The binder covers an exposed β-strand edge on a bacterial DSBA-like thioredoxin domain-containing protein. On one side of this strand lies a helix bearing both nonpolar and polar side chains, and on the other a histidine sits where another helix gives way to a loop.

Target sequence: MRIDIWSDIVCPFCYIGGRHLQLALERFDHADQVEVVWRSFELDPGAVNDPQADLTDQLAAKYQMTRDEAEANQQQVAEAMGAVGLEFNWRDAHPANTFDAHRLAHLAAARGLSEEAQTAFEKAYFTDGQAVGDHRVLRDLAVGIGLDTDEVDTVLTSDRYADEVRADEDRARDHGISAVPTFVLAGQYSVSGAQPVDTLVDVLEQVWNLTEKSPLVPVSGPAGESCGVEGCD

Starting design, a 73-residue minibinder: NNHGRRARYLVIIRGDVRSQAGIIVLEASEDHEELFELVDQAVEEFIREVDSDKGVEVEIYDKQGNEIEYELN

All structures and rankings here come from computer models, so every statement about binding is a prediction rather than a measurement.

In the starting design, the binder's second strand pairs with the target's strand, with backbone hydrogen bonds from Ala21 and Ile23 to target Gln188 and Ser190. Its first strand faces target Tyr189 and the helix carrying Asp202 and Gln206, while the loop between the two strands reaches target His175. Each variant is made from the current lead and compared with it. Residues numbered above 100 all belong to the target, and the others named here belong to the binder.

The first variant combines S19P and I23V. Ser19, in the loop, only grazes target His175, while Ile23 rests on Tyr189 and Val203 and pairs its backbone with Ser190. The variant ranks far higher than the start and becomes the current lead. Pro19 sits against His175, Val23 keeps the contacts of the isoleucine, and binder Arg18 gains a hydrogen bond to the backbone of Gly176. Proline may stiffen the loop in a shape that suits the histidine, but the two replacements arrive together and neither can be credited alone.

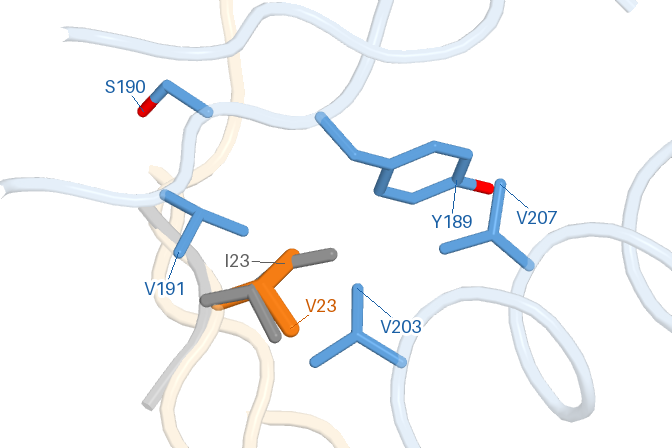
I23V with target Tyr189, Ser190 and Val203, showing the old side chain in gray, the new one in orange and the target's residues in blue. These views use one predicted model apiece and draw its polar contacts as dashes; only those that persist from model to model count as bonds in the text.

A21I and E71D also come as a pair. Ala21 hydrogen-bonds through its backbone to target Gln188 and Ser190, whereas Glu71 lies in a loop with no lasting target contact. This variant ranks far lower, and the current lead stays. The modeling gives it no reliable placement on the target. A bulky, β-branched isoleucine may crowd the paired strands, although a contribution from E71D cannot be excluded.

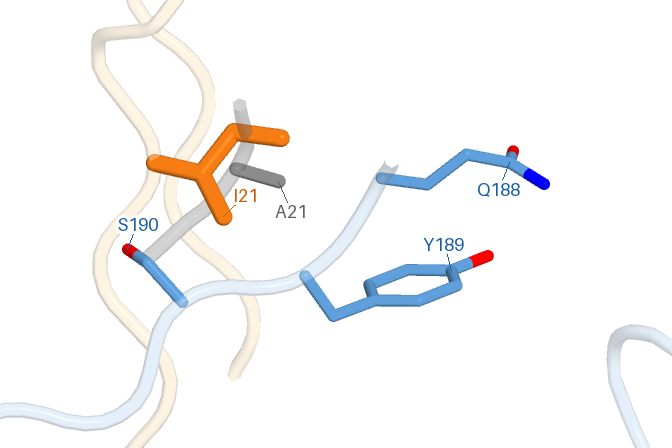
A21I, with the variant laid onto the earlier design's pose beside target Gln188, Tyr189 and Ser190.

R18G removes the side chain of a loop arginine that lies against target Gly176 and hydrogen-bonds to its backbone. The result ranks lower and is set aside. Gly18 has no stable contact with the target, and the binder shifts: its Tyr61 moves from target Leu210 to Gln206, and its Asp62 loses a backbone hydrogen bond to Gln206. The cost plausibly comes from having no side chain here, or from the freedom glycine gives the loop.

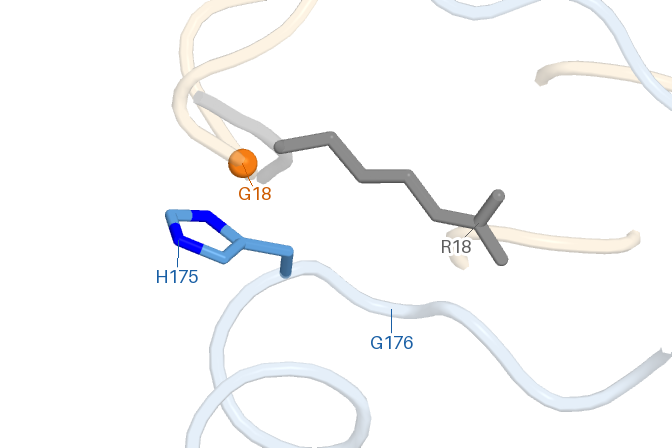
R18G beside target His175 and Gly176.

G22K adds a side chain in the second strand, where Gly22 makes only glancing contact with target Ser190. It ranks higher and is carried forward. Lys22 touches Ser190 just as lightly, though the neighboring Val23 now reaches target Val191. Since glycine is a poor strand former, lysine may help by steadying the strand that pairs with the target.

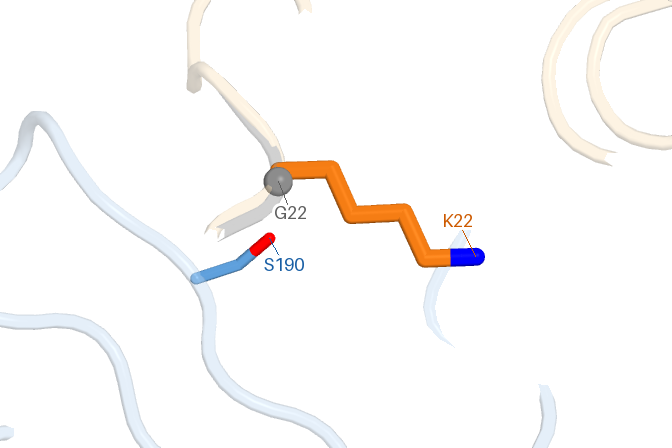
G22K next to target Ser190.

In the first strand, L10V shortens a leucine that leans on Val203 and Gln206 of the target helix. This variant ranks far higher and takes over as the current lead. Val10 lies against Asp202 and Gln206, and the contact between binder Val23 and target Val191 disappears. The contacts alone do not explain so large a gain. Valine favors strand geometry, and its compact side chain may let the sheet sit more comfortably against the helix.

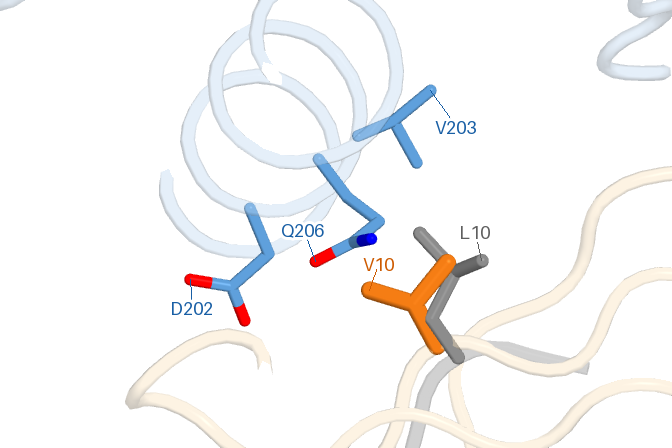
L10V facing target Asp202, Val203 and Gln206.

K63Q replaces a loop lysine that has no persistent contact with the target. The ranking is essentially unchanged, so the current lead keeps Lys63. Gln63 just brushes target Asp202, which suggests that the position is too peripheral for the lost charge to matter.

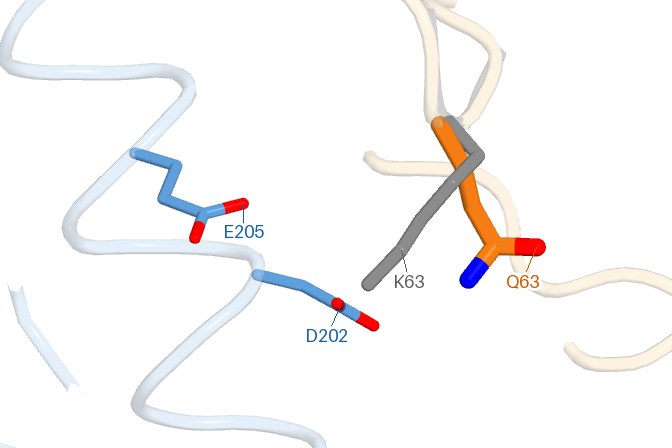
K63Q near target Asp202 and Glu205.

I12Q puts a polar amide in the first strand, where Ile12 rests on target Tyr189. The variant ranks far lower and is dropped. Gln12 still meets the tyrosine, and binder Gln20 now does too, but Pro19 loses its contact with target His175 and Tyr61 its contact with Leu210. Isoleucine probably provides a nonpolar seat for the aromatic ring, whereas glutamine must shed water to occupy the same space and may disturb the fit on either side.

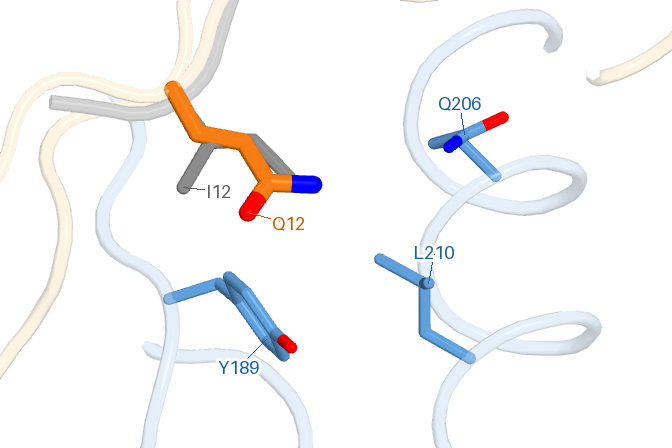
I12Q with target Tyr189, Gln206 and Leu210.

V25Q changes a second-strand valine that sits against target Thr199. It ranks lower, and Val25 is retained. Gln25 keeps the Thr199 contact and adds hydrogen bonds to Thr199 and Asp202, while the binder shifts position. The new bonds may do little more than replace bonds to water, and so fail to repay the cost of fitting a longer, more flexible side chain.

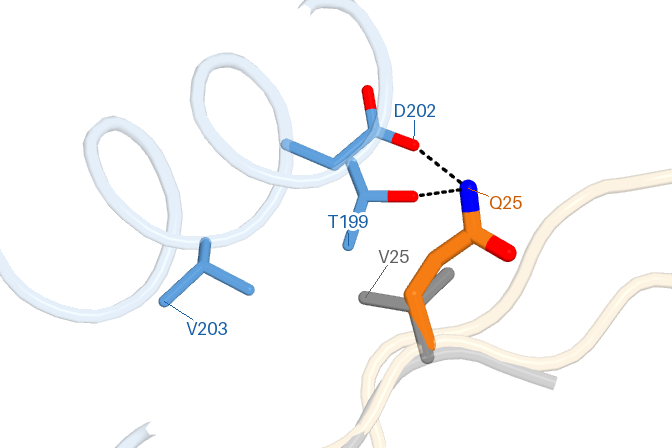
V25Q alongside target Thr199, Asp202 and Val203.

V10K introduces a positive charge where Val10 contacts target Asp202 and Gln206. This replacement ranks far lower and is not kept. The binder is modeled in a different pose, with Lys10 forming a salt bridge to target Glu116 and a hydrogen bond to the backbone of Gly112. Although Asp202 looks like a natural partner for lysine, the original site probably lacks room for a long, charged side chain.

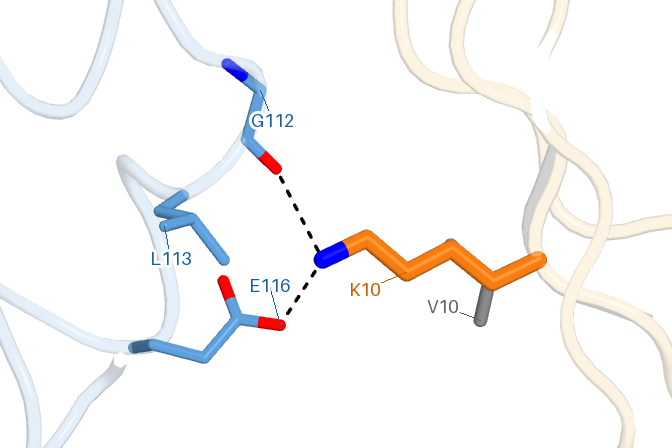
V10K, with the old binder laid onto the new pose near target Gly112, Leu113 and Glu116.

Back in the loop, P19H exchanges the proline that lies against target His175 for a histidine. The variant ranks lower, leaving Pro19 in place. His19 makes only faint contact with His175 despite its larger ring. With this position changed alone, proline appears useful in its own right, probably because it both restricts the backbone and offers the target histidine a compact nonpolar surface.

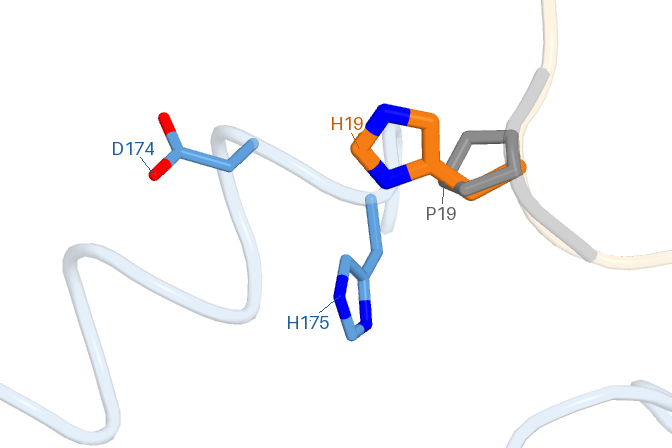
P19H beside target Asp174 and His175.

V17A trims a loop valine that makes no sustained contact with the target. It ranks about level with the current lead, which stays as it is. Ala17 also remains clear of the target, so the lost methyl groups seem to matter little to the interface.

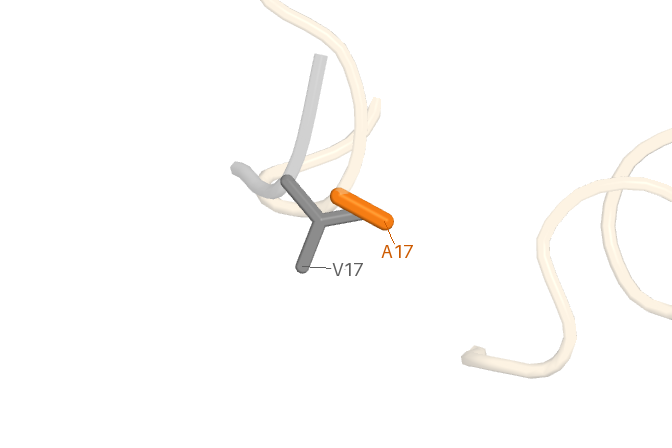
V17A, with no target residue close enough to be drawn.

R18Q substitutes a neutral side chain for the arginine, which in the current lead rests against target Gly176. The ranking hardly moves, and Arg18 is kept. Gln18 only skims His175 and Gly176. Taken with R18G, this suggests that neither the charge nor close contact is essential, and that glycine's flexibility is the likelier cause of that variant's lower rank.

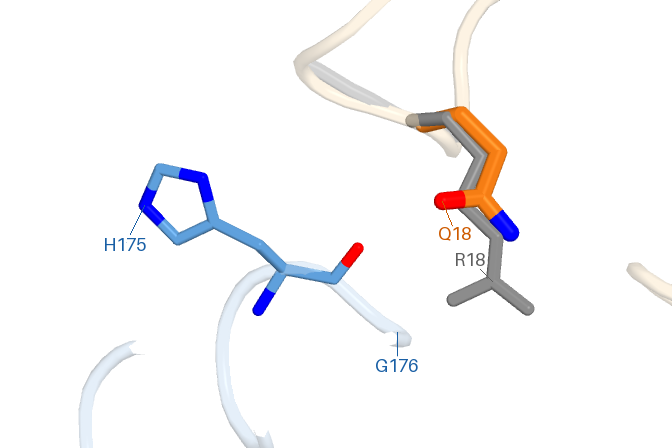
R18Q next to target His175 and Gly176.

Q20N shortens a loop glutamine that hydrogen-bonds to target His175 and lies against His175, Val184 and Gln188. The two designs rank about the same, and the current lead is unchanged. In a shifted pose, Asn20 preserves the His175 hydrogen bond and the Gln188 contact but gives up the other packing. An amide that can still reach the histidine may be enough here.

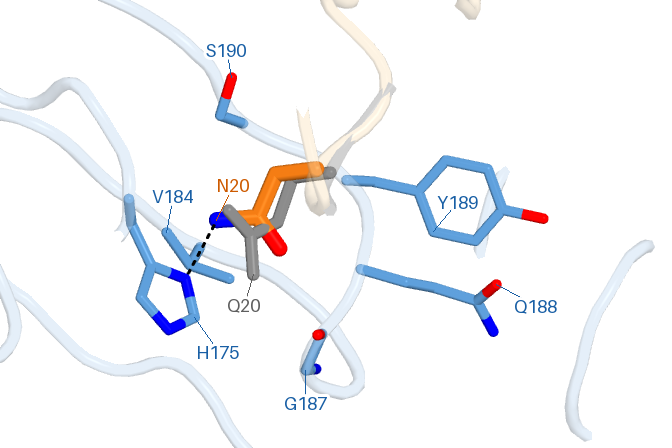
Q20N among target His175, Val184 and Gln188.

A21E places an acidic side chain in the paired strand, where Ala21 bonds through its backbone to target Gln188 and Ser190 and touches Tyr189. This variant ranks lower and is left behind. Glu21 keeps those interactions, packs against and hydrogen-bonds to Gln188, and adds a bond from its backbone to Ser190, while the binder shifts. The added contacts do not account for the decline. As the variant containing A21I also hints, a larger side chain may strain the fit between the strands.

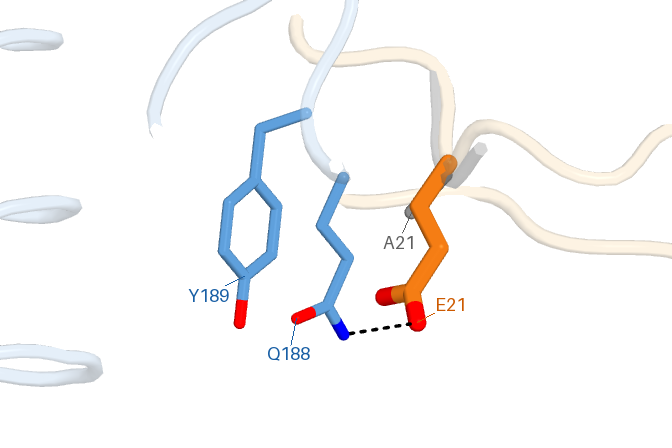
A21E beside target Gln188 and Tyr189.

P19G and Q20S alter neighboring loop residues. Pro19 leans on target His175, and Gln20 hydrogen-bonds to that histidine while contacting it, Val184 and Gln188. Together the replacements rank lower, and neither is adopted. Gly19 is only in light contact with Asp174 and His175, while Ser20 retains the hydrogen bond and the Gln188 contact. The binder shifts, and its Ala21 comes away from Tyr189. A looser loop without proline would agree with P19H, but the shorter serine may share the cost.

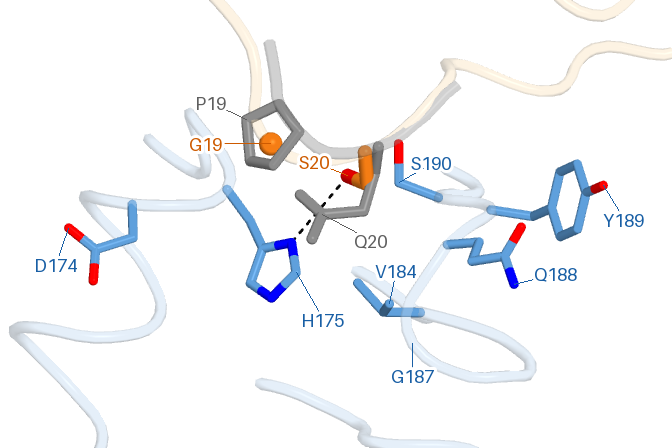
Q20S and P19G with target Asp174, His175, Val184 and Gln188.

The best design overall carries L10V, S19P, G22K and I23V. It ranks far higher than the start, and its interface is predicted with confidence.

Final sequence: NNHGRRARYVVIIRGDVRPQAKVIVLEASEDHEELFELVDQAVEEFIREVDSDKGVEVEIYDKQGNEIEYELN

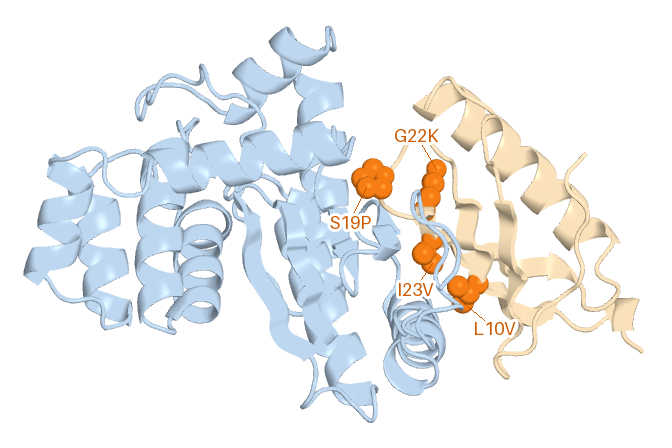
The whole final complex, with the target in pale blue, the binder in pale orange and the side chains that differ from the start as orange spheres.

For this target, the predictions favor a binder strand that pairs with target Gln188 and Ser190 through positions 21 and 23, with a small alanine at 21, lysine over glycine at 22, and valine at 23, though that valine is never tested alone. Around the pairing they favor compact nonpolar side chains: Val10 against target Asp202 and Gln206, Ile12 on Tyr189, and Val25 on Thr199. Binder Arg8 forms a salt bridge with Asp202 and Tyr61 covers Gln206 and Leu210, but neither is varied. In the loop by target His175, the preference is for proline at 19, an amide at 20, and arginine or glutamine at 18, while positions 17 and 63 tolerate the replacements tried.

The predictions disfavor glycine in that loop, larger residues at 21, and long polar or charged side chains at 10, 12 and 25. Extra hydrogen bonds are a poor guide on their own, since V25Q and A21E both add them, shift the binder and rank lower.